The target is an EthD domain-containing protein from bacteria, with the sequence: MYKLIAIYKIPNDIDAFEKHYNEVHGPLAAKVPGLVELRVNKIQGTPAGASNLHIIAEMVFKNKDDFKVAMKSEENAAAGKDLMSFAKDIVSIHFAEEVVTKPL

The starting design is an 87-residue minibinder, with the sequence: MSGIEKVIEFIKEKAAELNPNSPLASYFRLLIMILEIIVKDVIEDGASEGEREKEDREVLEFSEKALKIADPNDETVKEIVKFIRSQ

A model of the two together, with the target as the first chain:
Amino acid sequence: MYKLIAIYKIPNDIDAFEKHYNEVHGPLAAKVPGLVELRVNKIQGTPAGASNLHIIAEMVFKNKDDFKVAMKSEENAAAGKDLMSFAKDIVSIHFAEEVVTKPL
Amino acid sequence: MSGIEKVIEFIKEKAAELNPNSPLASYFRLLIMILEIIVKDVIEDGASEGEREKEDREVLEFSEKALKIADPNDETVKEIVKFIRSQ
């Protein structure tokens, strides 16, 4: 699996952020071609107390080729424009290849 | 240096001239990241000369479209689009 990972710090106005995220950004991201899954992980905390992170979102693609097609799409450009309109100060973007690591 | 590599460097130069906190500067950095991973992948896959040329044209076409989606009326965007078309 190949992924775009978006990591969000805690926004100044959580309710406003979540409203825009769920009503505007999520639907735009869901239109991106080749998307296998959109995983949204709401951070519940960290062992040292409250986390400075709010959400880690994962856009999952079957492989690197599908990821590249998605990144070159107009749908992704529109999602990227929206992302920078409301989250530029709190978001970081990472491209990742999933490697299978088995415990033990 | 290829045309897409020249475009990446031009976008970096223009992004450095903007307010780093602006949405447009942030979008330019996202676009640069996308372009760099595509270029890196083409090199690492050992693509043929024809496949590389086709990918370069597609990436230049995408770059122009993405910039127009971001802000078609911004003067910095217009400069970058003009530069892309000259490649």

The site combines a helical stretch of the target, running from K64 to M84, with strand residues Y2, I93, H94 and F95 and the loop residue K88. It offers aromatic and aliphatic side chains interspersed with lysines. All structures and binding outcomes described here come from computation, and none has been measured.

In the starting design, helix 2 of the binder supplies most of the nonpolar contact. Binder Y27 lies against target G80, K81 and M84, while binder L30, M33, I34 and I37 cover the target's strand residues and M71. Binder D41 forms salt bridges with target K64 and K68. From helix 3, binder E55 and E58 pair with target K72, binder F62 rests on target M71 and K72, and binder K65 pairs with target E74. Each variant is built on the running best and compared with it, beginning with this design.

The prediction for E55R puts its effect on binding at about nil. Binder E55, on helix 3, forms a salt bridge with target K72, and the arginine keeps no stable contact with the target. Binder M33 also loses its contact with target H94, and binder I34 its contact with target F95. Reversing a charge beside a lysine might be expected to cost something, so this bridge appears dispensable, perhaps because binder E58 also pairs with K72. The starting design remains the running best.

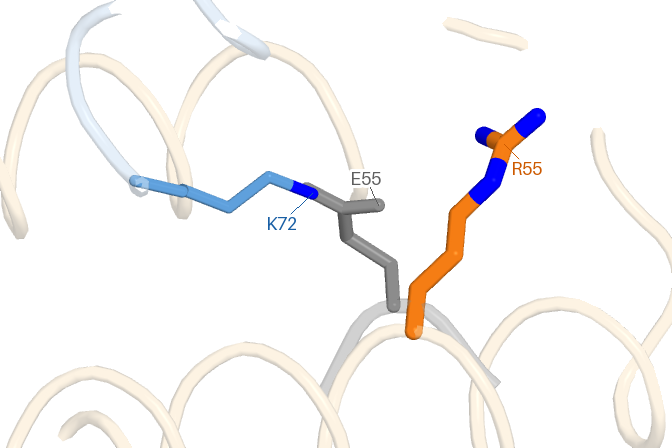
E55R is shown with target K72, with the old side chain in gray, the new one in orange and the target residue in blue. The close-ups each come from a single predicted structure, whose polar contacts are dashed; the description keeps to bonds found in a majority of the models.

With E55V, the binder is predicted to hold the target about as firmly. The short, uncharged valine gives up the salt bridge to target K72 and finds no lasting partner, and binder I34 again loses touch with target F95. This supports the view that position 55 can do without its negative charge. The mutation is not carried forward.

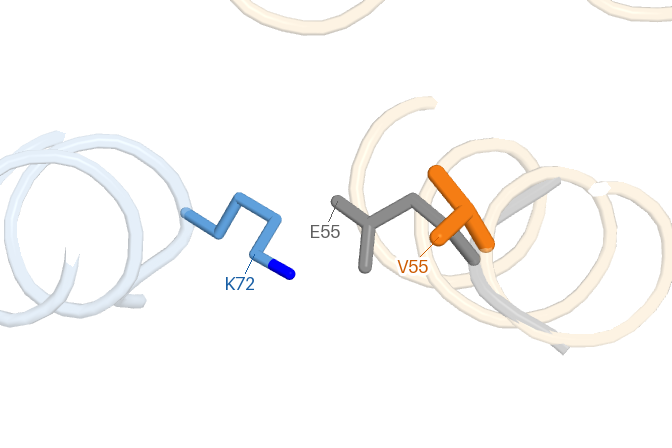
E55V is shown with target K72.

I'd call A66L a heavy loser for predicted binding. Binder A66, on helix 3, only grazes target A77, and with leucine there the binder can no longer be placed on the target with confidence. A likely reading is that the alanine methyl group sits where there is little spare room, so a larger side chain disturbs the fit. There is no reliable structure to confirm that, and alanine stays.

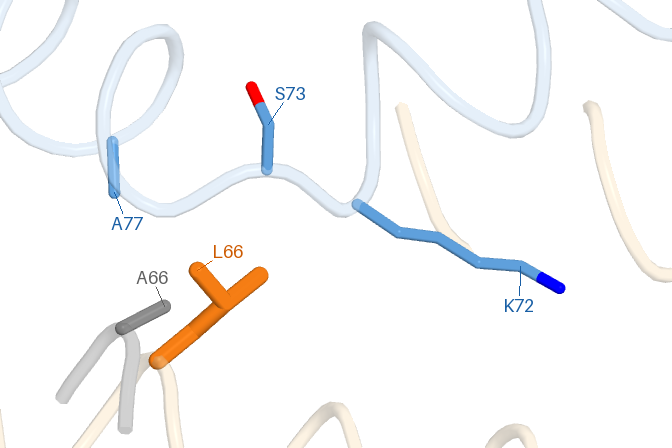
A66L is shown with target K72, S73 and A77.

With I43E introduced, the computed affinity of the binder for the target holds roughly steady. Position 43 is on helix 2 of the binder, but neither isoleucine nor glutamate makes a persistent contact with the target. The contact between binder I34 and target F95 drops out, at no evident cost. A large change in polarity seems tolerable at this position, and the running best is unchanged.

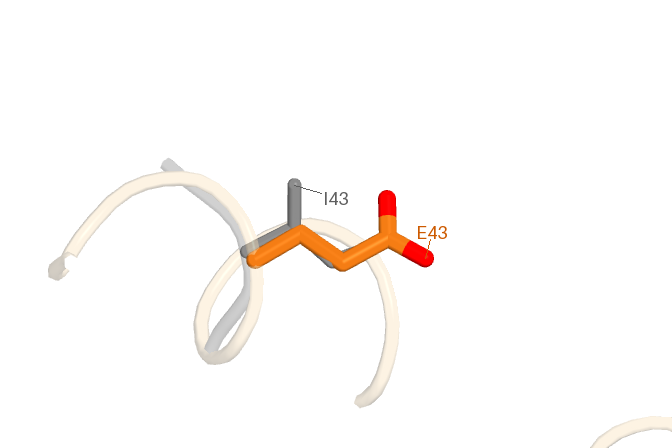
I43E is shown on the binder, with no target residue near enough to draw.

If N21E is made, binding to the target is expected to be comparable. Binder N21 sits in the loop before helix 2 and has a backbone hydrogen bond with target K88, which the glutamate variant retains. The added negative charge forms no salt bridge with that lysine. An unchanged interaction fits an unchanged outcome, and asparagine is kept.

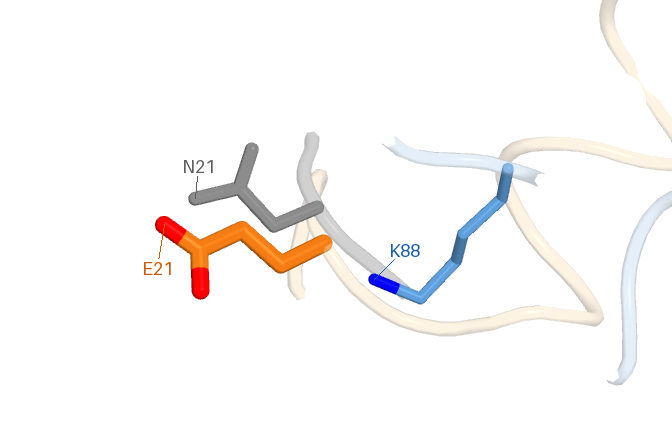
N21E is shown with target K88.

The modelled effect of A66E on binding is strongly unfavorable. The light contact between binder A66 and target A77 gives way to a complex with no dependable arrangement. Repulsion from the nearby target E74 could contribute, but uncharged leucine also does badly here. Added bulk is the simpler inference because it covers both, and the mutation is dropped.

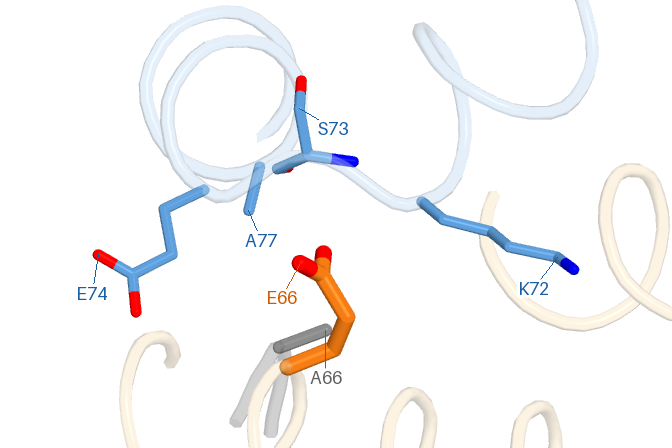
A66E is shown with target K72, S73, E74 and A77.

With E55Y, the binder is predicted to hold the target less firmly. The salt bridge to target K72 disappears, and the tyrosine settles on no target residue in its place. Arginine and valine lose the same bridge without a penalty, so that loss alone cannot be the reason. The aromatic ring may be awkward to accommodate, though the contacts do not show why. Glutamate stays.

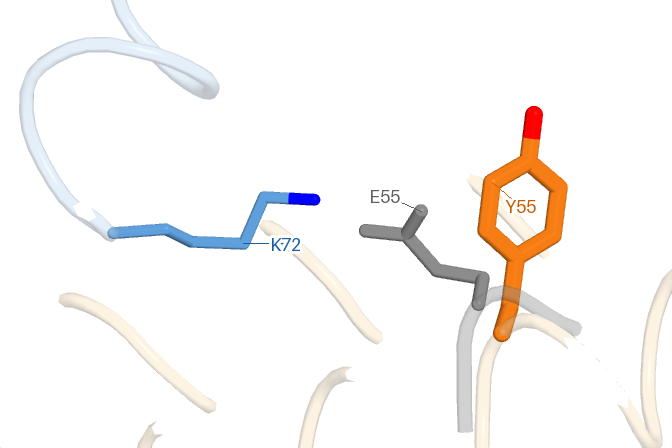
E55Y is shown with target K72.

I'd call E44Q neutral for predicted binding. This mutation on helix 2 removes a negative charge while keeping nearly the same shape. Neither the glutamate nor the glutamine engages the target consistently, so there is apparently little to gain or lose. The starting design is still the running best.

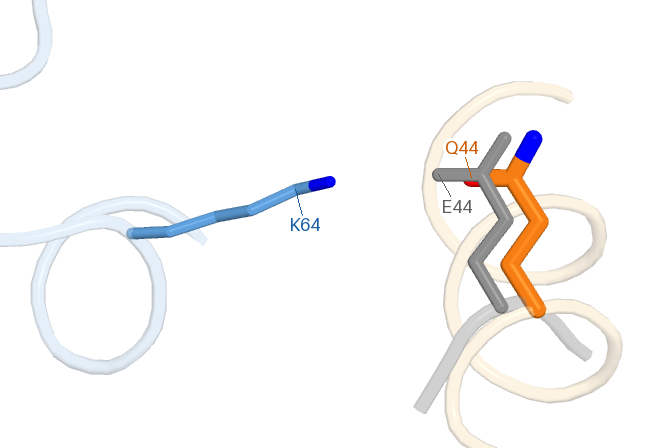
E44Q is shown with target K64.

With A66I introduced, the computed affinity falls. Where binder A66 brushes target A77, the branched isoleucine leaves the binder's position on the target uncertain. The penalty is smaller than for leucine or glutamate, but all three replacements are larger than alanine and all do worse. That suggests a size limit where helix 3 passes the target, whatever the polarity of the side chain. Alanine is retained.

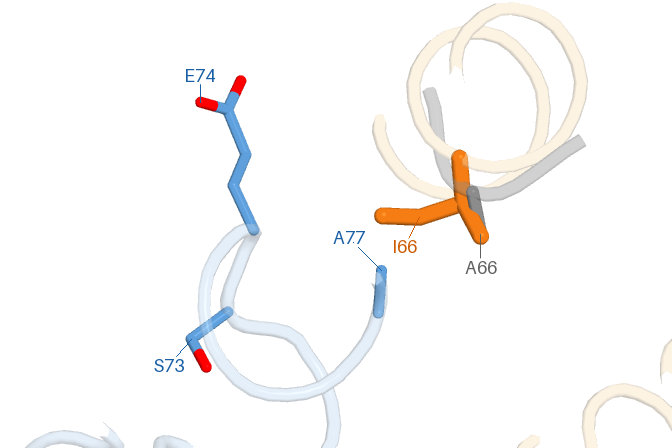
A66I is shown with target S73, E74 and A77.

If I37F is made, binding to the target is expected to be far better. Binder I37, on helix 2, lies against target Y2 and F95. Phenylalanine keeps those contacts and extends to target K64, F67 and K68, spanning the strand and helical sides of the site. The ring probably fills space that isoleucine leaves open, among aromatic neighbors and the nonpolar stems of the lysines. I37F is carried forward as the new running best.

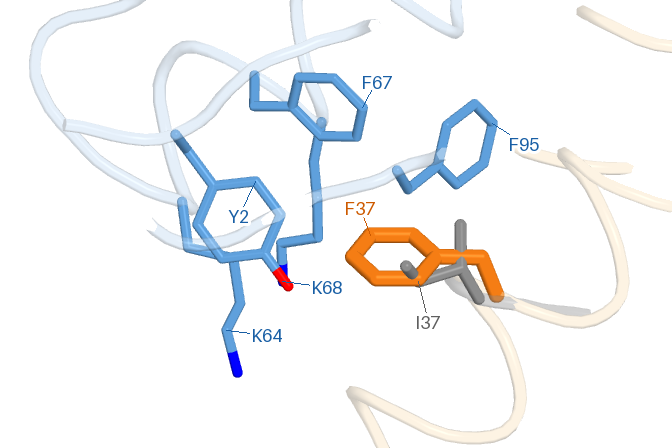
I37F is shown with target Y2, K64, F67, K68 and F95.

The prediction for F62L, made on the I37F design, is strongly unfavorable for binding. In this background binder F62, on helix 3, rests against target K72, and leucine does the same, so the contact partners do not explain the loss. The broad ring may cover the lysine's carbon chain better, or it may help hold the binder's helices together. Phenylalanine stays at position 62.

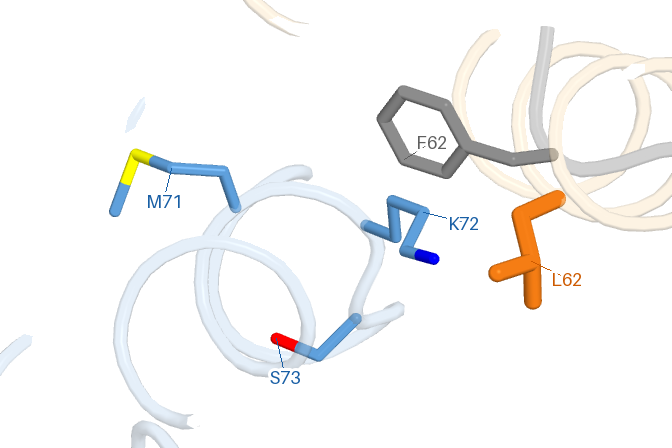
F62L is shown with target M71, K72 and S73.

With Y27F, the modelled binder holds the target more firmly. The mutation removes only a hydroxyl group from this helix 2 residue, and the ring lies on target G80 and K81 both before and after. Nearby, binder P23 gains a contact with target M84. Glycine leaves a flat patch on a helix that suits a ring, and removing the hydroxyl may let this end of helix 2 settle without burying a polar group. The running best becomes Y27F/I37F.

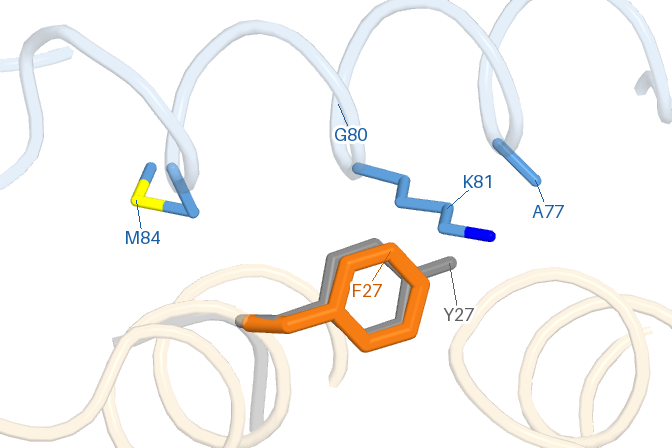
Y27F is shown with target A77, G80, K81 and M84.

I'd call E55Y, now made on Y27F/I37F, a loser for predicted binding. The tyrosine trades the salt bridge with target K72 for glancing contact with target K68 and K72. Seeing the penalty in two backgrounds strengthens the inference that tyrosine itself is a poor fit here, although the cause remains unclear. The mutation is not kept.

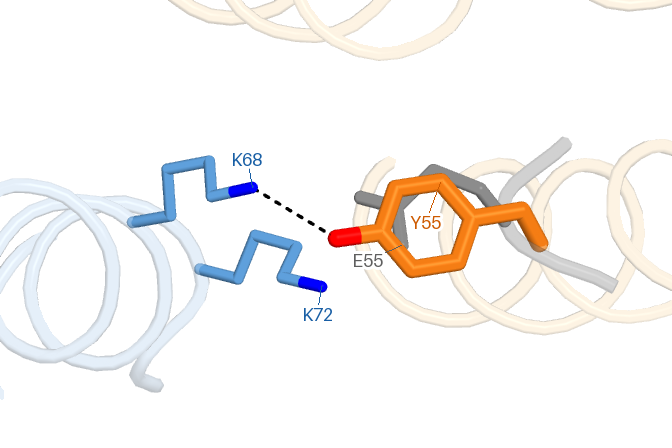
E55Y is shown with target K68 and K72.

With K68L introduced into the binder, its computed affinity for the target stays about level. Binder K68 is on helix 3 and is distinct from the target lysine with the same number. It has no sustained contact with the target, and neither does the leucine, so the added hydrophobic surface presumably has nothing on the target to cover. Y27F/I37F remains the running best.

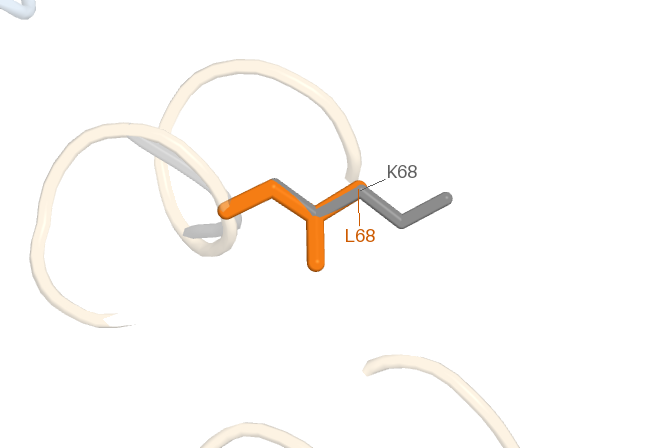
Binder K68L is shown, with no target residue near enough to draw.

If V59L is made, binding to the target is predicted to be better. Binder V59, on helix 3, scarcely reaches target K72, whereas the longer leucine packs against it. Contact with target K68 also shifts, with binder I38 gaining it and binder F37 losing it. The benefit plausibly comes from enclosing the nonpolar stem of K72 while its charged tip pairs with the binder's glutamates. The running best becomes Y27F/I37F/V59L.

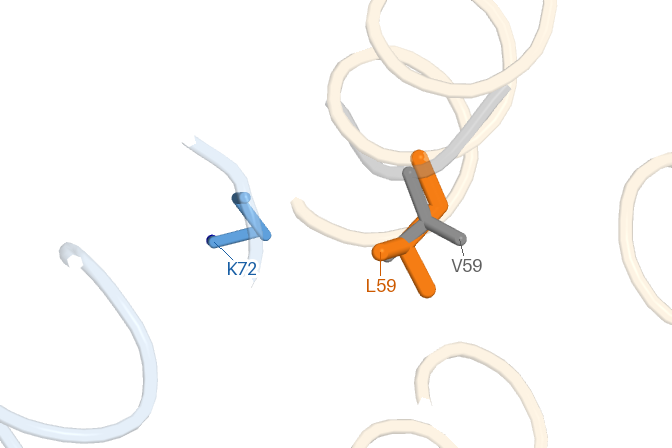
V59L is shown with target K72.

The computed effect of N21R on binding is essentially null. The arginine variant keeps the backbone hydrogen bond from this binder loop to target K88 and adds a salt bridge with target D89. An ion pair at the edge of an interface competes with water and restrains a flexible side chain, which may be why it brings no clear gain. The mutation is not carried forward.

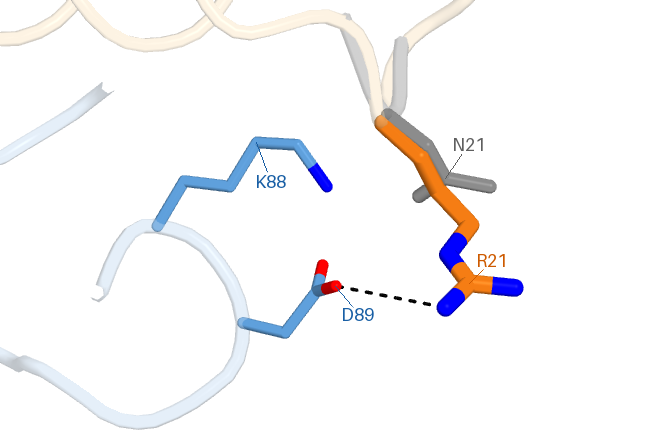
N21R is shown with target K88 and D89.

The best design overall is Y27F/I37F/V59L, which has a confidently modelled interface and is predicted to bind far better than the starting design. Its sequence is: MSGIEKVIEFIKEKAAELNPNSPLASFFRLLIMILEFIVKDVIEDGASEGEREKEDRELLEFSEKALKIADPNDETVKEIVKFIRSQ

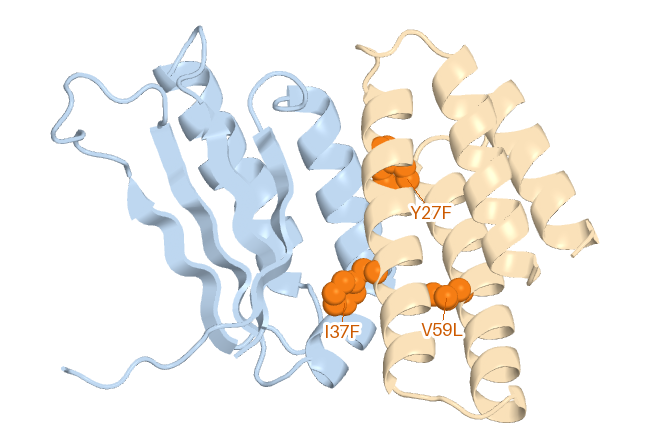
The whole final complex is shown with the target in pale blue, the binder in pale orange and the side chains of Y27F/I37F/V59L as orange spheres.

Against this target, the predictions favor a continuous nonpolar face on helix 2 of the binder, with an aromatic ring toward each end. Phenylalanine at position 37 gives the largest gain, sitting among target Y2, K64, F67 and F95. At position 27, phenylalanine is preferred to tyrosine over target G80 and K81. Between them, binder L30, M33 and I34 cover target M71, M84 and the strand from I93 to F95. Those binder residues are not varied, so their role is inferred from the modelled contacts alone.

Around target K72, the predictions favor substantial nonpolar side chains, with leucine over valine at binder position 59 and phenylalanine well ahead of leucine at position 62. Complementary charges border this packing: binder D41 meets target K64 and K68, binder E55 and E58 meet target K72, and binder K65 meets target E74. Of these charged binder residues only E55 is varied, and its salt bridge appears optional. The replacements tried at binder positions 21, 43, 44 and 68 make little predicted difference.

The changes to avoid are tyrosine at binder position 55, loss of the ring at position 62 and added bulk at position 66. The predictions favor larger hydrophobic side chains where they can reach the target's aromatic cluster or the stem of K72, as at positions 37 and 59, and a small alanine where helix 3 passes target A77.